# A minibinder against a DUF306 protein from Planktothrix

A tryptophan on a β-strand marks this site, with a threonine and an isoleucine close by and acidic residues around the margins. The target is a DUF306 domain-containing protein from Planktothrix, and the binder is a helical miniprotein of 63 residues that meets it with its second and third helices.

Target sequence: MKKLLLSLSVASLSILSMINPSMASDALSGTSWKLISWGNEKSTQTPLDETEITLQFENDQISGSSSCNRYFASYTIEDEQLKFGVAGRTQMACPEEIMKQEDQFLSALEKSRTFEINAEGKLQINYKTNQGYGVMIFTPNQPE

Starting binder: QDPATIFEQNRVTTAEEALALYREHREAYAENALQSPEGFRDYRIFQRAFLLTFQKLEREEAQ

This is the structural model for those sequences.
């Protein structure tokens, strides 16, 4: 399939070129991930024991566990940029340290800027806070 | 090679093989992605083909 938007003047050759925005943004659609670390070079954290943070991409939406609750948001990809909409979530209550981790994760998602798939097949999502850049590292997981 | 089918055409059967083939081609796709929009699209297709293949095989091997 070729890019129709760029080749309209060349369309006289009857070459149907289309870029479906959904197809161009679908590098991650259908993939499932589990968070294994986040933070910056100075301070790297791992998820608390007995919690799991997951991220599944499907149909322009993400969903998963944010530790205590299930969460969901929209996502868009443009080139290397990855942006998430405001997350909705369920309203379960858990111990304070688990709720803090959940809030940290959902905040990092909201502040996400770019992504890459590294040479080990892991998803890296870069985010920016008032304190500088951080990175979330995800490993492949089972679909939920 | 066609980025959408490279893992199938090389008859990849294990997650280790998928990762090795990914590593073999990744830098070339990433370099081409810097040169043109078409190269970037091919990189995205290659990444998707890898991820779907790799995650499928890892699930099967975990059973």
């Amino acid at each position: 399939m070729k890019k129709l938007l760029l080749s309209l003047s060349v369309a006289s050759l009857s070459i149907l070129s289309m870029i479906n925005p959904s197809m161009a943004s679908d590098a991650l659609s259908g993939t499932s991930w589990k968070l294994i670390s986040w933070g910056n070079e100075k301070s790297t954290q791992t998820p608390l024991d007995e919690t799991e943070i997951t991220l599944q991409f499907e149909n322009d939406q993400i969903s998963g566990s944010s530790s205590c609750n299930r969460y969901f948001a929209s996502y868009t990809i443009e080139d290397e940029q990855l942006k998430f909409g405001v997350a909705g979530r369920t309203q379960m209550a858990c111990p304070e340290e688990i709720m803090k981790q959940e809030d940290q994760f959902l905040s990092a998602l909201e502040k996400s800027r770019t992504f890459e798939i590294n040479a080990e097949g892991k998803l890296q999502i870069n985010y920016k806070t008032n304190q500088g850049y951080g990175v979330m590292i995800f490993t492949p997981n089972q679909p939920e | 090679q066609d980025p959408a089918t490279i893992f199938e055409q090389n008859r990849v059967t294990t997650a280790e093989e998928a990762l090795a083939l990914y590593r073999e081609h990744r830098e070339a796709y990433a370099e081409n992605a810097l040169q043109s929009p078409e190269g970037f699209r091919d990189y995205r297709i290659f990444q998707r083909a890898f991820l779907l293949t790799f995650q499928k095989l890892e699930r099967e091997e975990a059973q």

Every structure and effect described here comes from computational prediction, not measurement. Each candidate is made from the reference, the best design so far, and judged against it. Mutations always refer to the binder.

## The tryptophan patch and the neighbouring loop

L51F changes a helix 3 leucine that rests against the target's T31, W33 and I117. With this mutation, interaction with the target is predicted to be strongly disfavoured. The candidate has no reliable placement, so I can only infer that a rigid ring is too bulky for the space leucine fills.

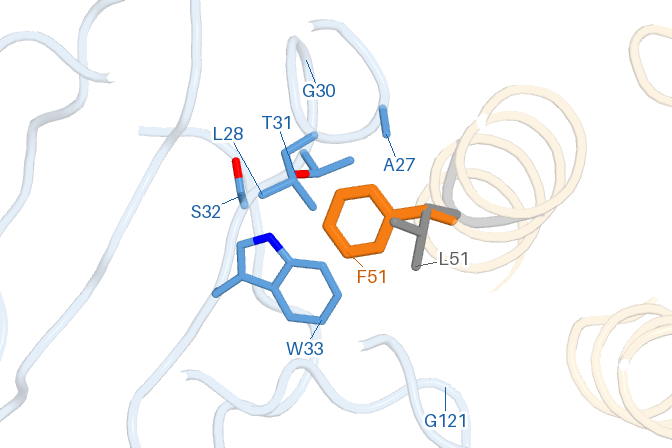
L51F is overlaid on the earlier pose, with the old side chain gray, the new one orange, and target residues including T31 and W33 blue. In every panel, a dashed line is a polar contact in that particular model; the text follows the consensus of the predictions, so the two can differ.

L19I+R23W alters helix 2, where L19 lies against the target's E120 and R23 hydrogen-bonds to the backbone of its A119. The short version: much worse predicted binding. No dependable complex emerges. Tryptophan may be unable to reproduce arginine's bond, and β-branched isoleucine may sit less well in the helix, but their effects cannot be separated.

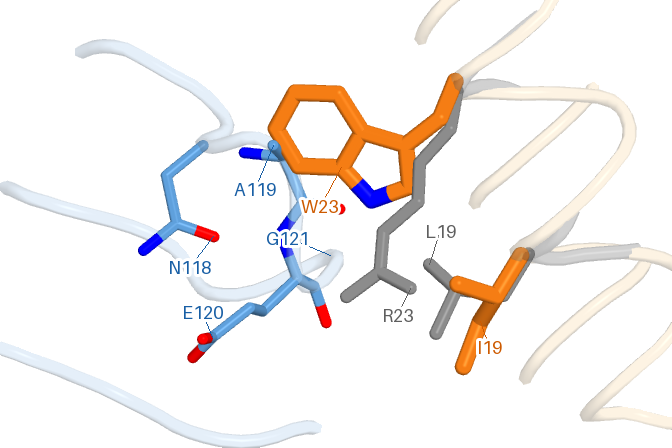
L19I+R23W is laid onto the earlier pose beside target residues N118, A119, E120 and G121.

## The acidic rim and exposed backbone

Y43F removes the helix 3 hydroxyl that hydrogen-bonds to the target's E116. Its predicted affinity is diminished versus the reference. The docking is uncertain, though with the ring retained, the missing hydroxyl is the natural suspect.

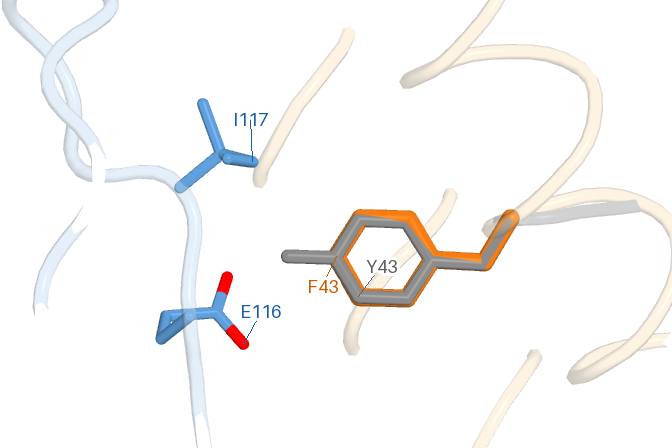
Y43F is superimposed on the earlier pose near target residues E116 and I117.

F40V shortens a helix 3 side chain that leans on the target's D79 and E80. The computed effect on binding is a large reduction. There is no trustworthy structure to inspect, but valine probably falls short of this part of the target.

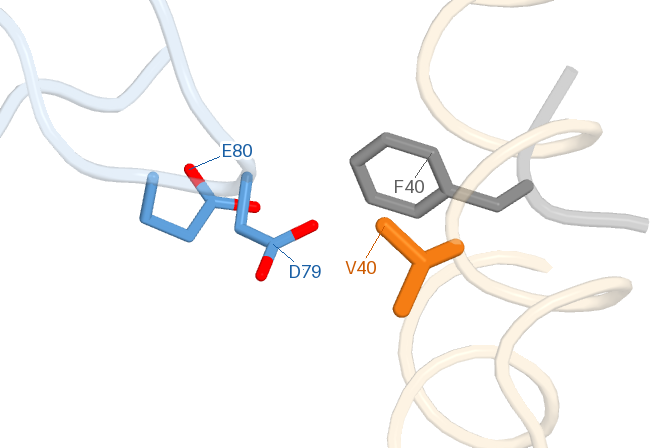
F40V is shown with target residues D79 and E80.

Y22L replaces a helix 2 tyrosine that hydrogen-bonds to the target backbone at I117 and N118 and touches A119. This variant is predicted to be a far weaker binder than the reference. Its position is unresolved; leucine's side chain cannot form hydrogen bonds, which plausibly costs the helix an anchor.

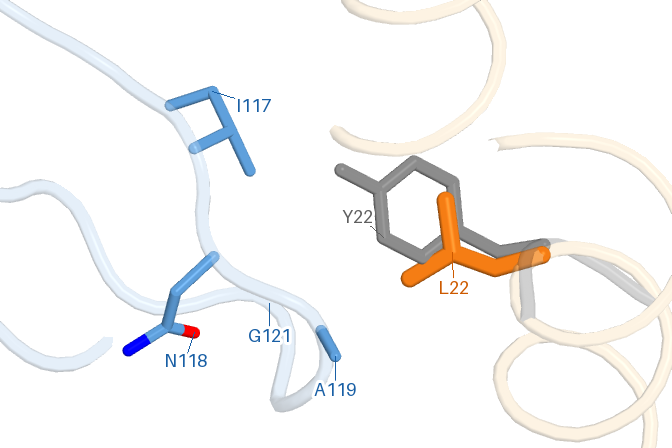
Y22L is overlaid on the earlier pose by target residues I117, N118, A119 and G121.

F40R+F54Y changes two helix 3 phenylalanines, the first against the target's D79 and E80, the second against its P140. Under this pair, interaction is predicted to be favoured, and the candidate replaces the starting design as the reference. R40 forms a salt bridge with target D79, while Y54 stays on the proline. Elsewhere, binder F50 gains contact with target I117, binder Y22 lets go of target N118 and A119, and binder Y43 loses its bond to target E116. Charge pairing is an attractive explanation, but neither mutation is tested alone.

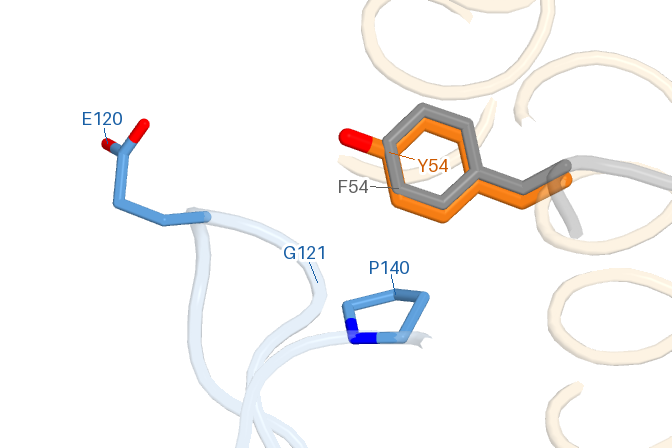
The F54Y mutation is shown with target residues E120, G121 and P140.

## The arginines facing the target's loops

R23I removes an arginine that now lies along the target's A119, bonds to its backbone and forms a salt bridge with target E120. In short, expect much worse binding. The binder cannot be placed with confidence, and a short hydrocarbon presumably replaces neither polar interaction.

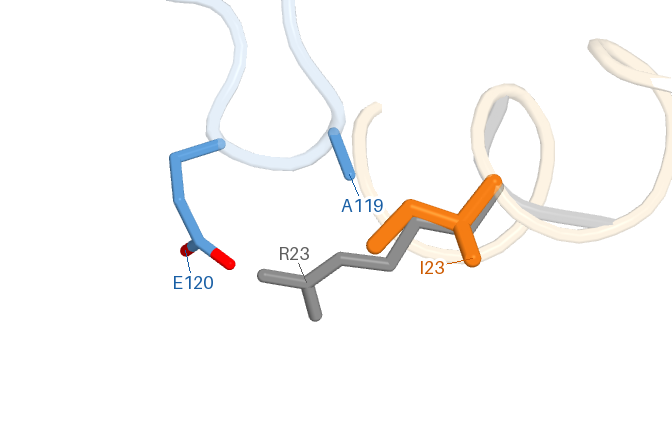
R23I is laid onto the earlier pose next to target residues A119 and E120.

R23F+Y54V exchanges that same arginine, along with the tyrosine on the target's P140. Predicted affinity is greatly diminished versus the reference, and no credible arrangement results. This fits the other hydrophobic replacements of R23, although losing the ring at binder position 54 could also contribute.

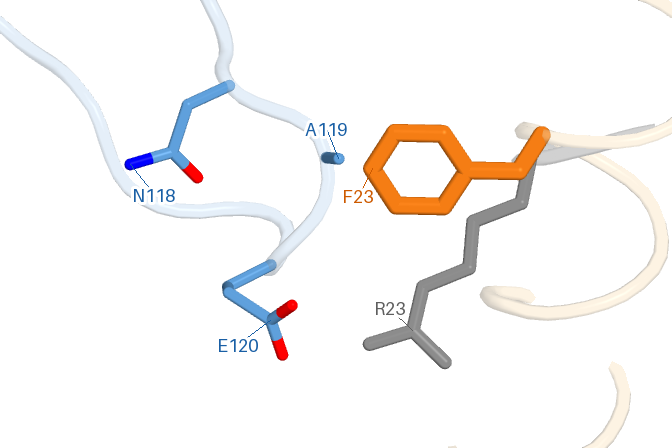
The R23F mutation is overlaid on the earlier pose with target residues N118, A119 and E120.

R44L changes a helix 3 arginine that, in the reference, rests on the target's D26 and A27. The modelled effect on binding is a steep reduction. Without a settled pose, my guess is that a long, positive side chain suits this aspartate-bearing loop better than leucine does.

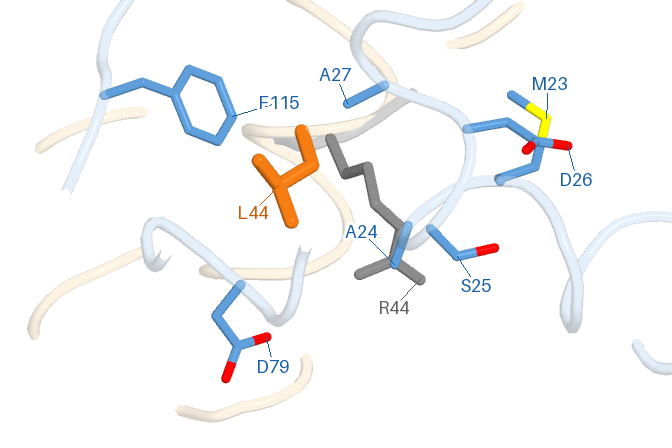
R44L is shown among target residues including S25, D26, A27, D79 and F115.

## Around the proline

A62Y enlarges a residue at the end of helix 3 that only grazes the target's Q142. In predicted binding, this variant is about the same as the reference, and it is not carried forward. The tyrosine finds no lasting partner and probably faces solvent.

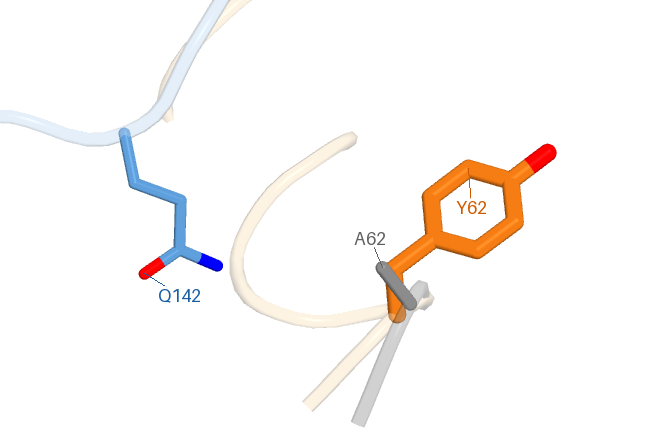
A62Y is shown near target residue Q142.

Y54L swaps the ring lying on the target's P140 for a branched aliphatic group. Under this mutation, interaction is predicted to be disfavoured. Leucine still reaches the proline, and binder Y22 regains its contact with target A119. The difference may lie in the quality of packing, since proline stacks particularly well on an aromatic face.

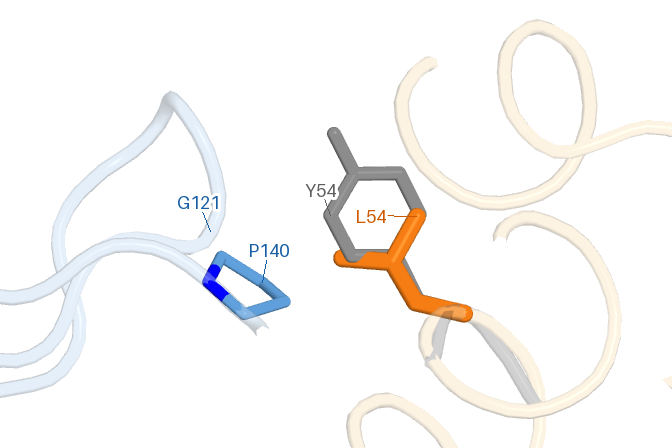
Y54L is shown by target residues G121 and P140, with the old binder laid onto the new pose.

## The strands and their margins

A30K lengthens a helix 2 alanine that has no consistent contact with the target. The short version: better predicted binding, and a new reference. Lysine only brushes the target's E116, so direct contact explains little. Longer-range attraction to this acidic edge is a reasonable inference.

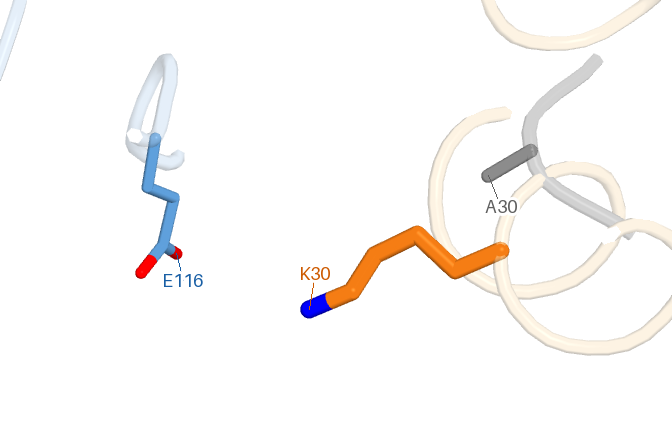
A30K is shown with target residue E116.

R41E+L51W reverses a helix 3 charge that has no regular target partner and enlarges the leucine on the target's T31, W33 and I117. Computed affinity is sharply diminished versus the reference, with no reliable docking. Crowding by tryptophan would agree with L51F, though an added negative charge near an acidic target may hurt too.

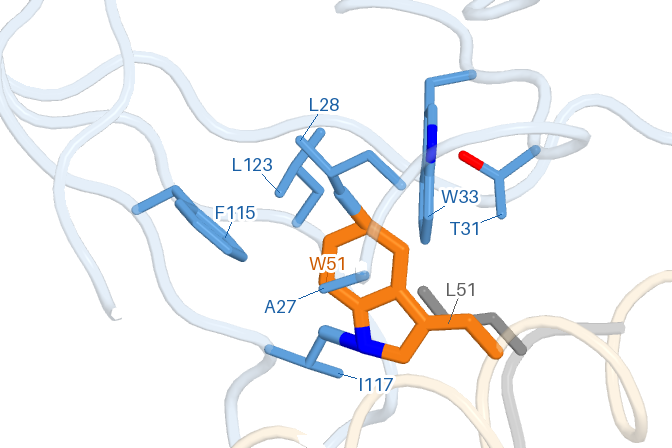
The L51W mutation is shown among target residues including T31, W33, F115 and I117.

R26E replaces a helix 2 arginine that pairs with the target's E116, bonds to its I117 backbone and lies across its N118 and A119. The predicted effect on binding is a large reduction. The complex is poorly defined, and glutamate most likely turns the attraction to E116 into repulsion.

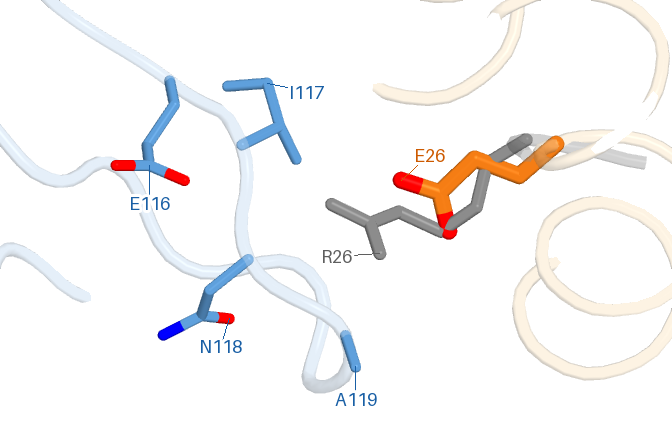
R26E is shown with target residues E116, I117, N118 and A119.

## Between the proline and the tryptophan

E58L changes a helix 3 glutamate that just skims the target's P140. This variant is predicted to be a far stronger binder than the reference, and takes its place. Leucine settles against the proline, and binder R40 picks up packing against target D79. A nonpolar side chain probably covers the proline without the cost of stripping water from a carboxylate.

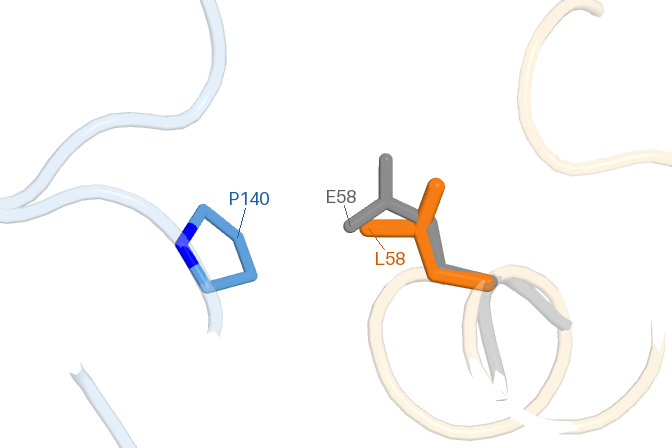
E58L is shown beside target residue P140, with the old binder laid onto the new pose.

L51Y+Y54F alters the leucine on the target's T31, W33 and I117 and the tyrosine on its P140. With this pair, interaction is predicted to be strongly disfavoured. The binder shifts: Y51 keeps target T31 and W33, trades I117 for P140, and bonds to the S32 backbone, while F54 touches target G121 and P140. Binder Q55 leaves target T31 and S32 for the backbone of N141. I suspect the larger ring at position 51 displaces the helix, in keeping with the other aromatics there, though Y54F may share the responsibility.

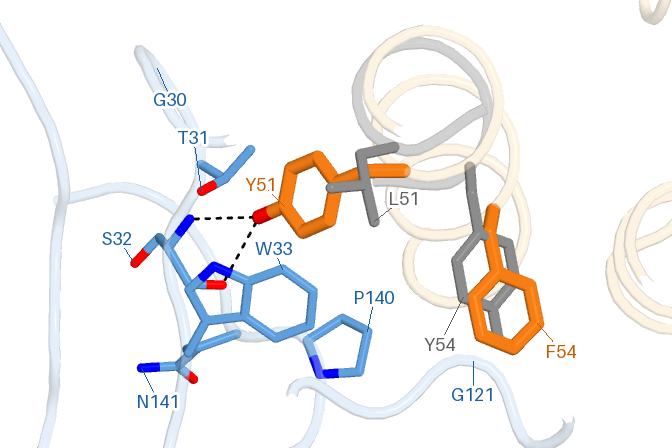
L51Y+Y54F is shown with target residues including T31, S32, W33, P140 and N141.

## The whole interface

The best design overall is A30K+F40R+F54Y+E58L, with a confidently modelled interface and far better predicted binding than the start.

Final binder: QDPATIFEQNRVTTAEEALALYREHREAYKENALQSPEGRRDYRIFQRAFLLTYQKLLREEAQ

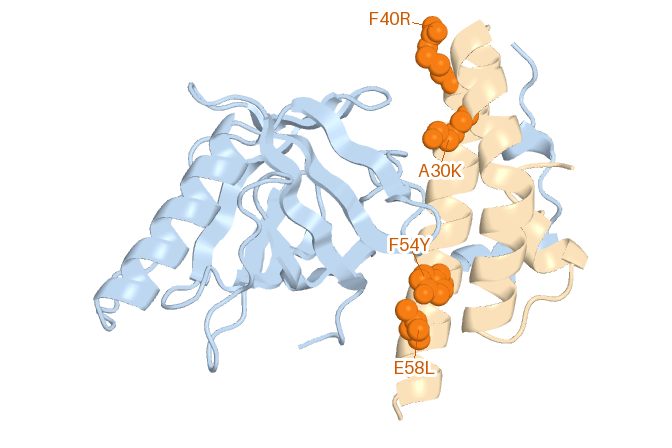
The final complex has the target in pale blue and the binder in pale orange, with side chains that differ from the start as orange spheres.

The predictions favour a closely fitted, largely nonpolar centre on helix 3. Binder position 51 suits leucine against the target's T31, W33 and I117, with F50 alongside. The target's P140 is best served by an aromatic ring at binder position 54 and leucine at 58, while binder Q55 bonds to the backbone of target S32.

Around that centre, they favour positive charges and hydrogen-bond donors. In the final model, binder R23 pairs with target E120, R26 and K30 with target E116, and R40 with target D79, while binder Y22, R44 and R48 bond to target backbone. The things to avoid are aromatic bulk at binder position 51, valine at 40, aliphatic residues at 54, negative charge at 26, and hydrophobic replacements for the polar groups at 22, 23, 43 and 44.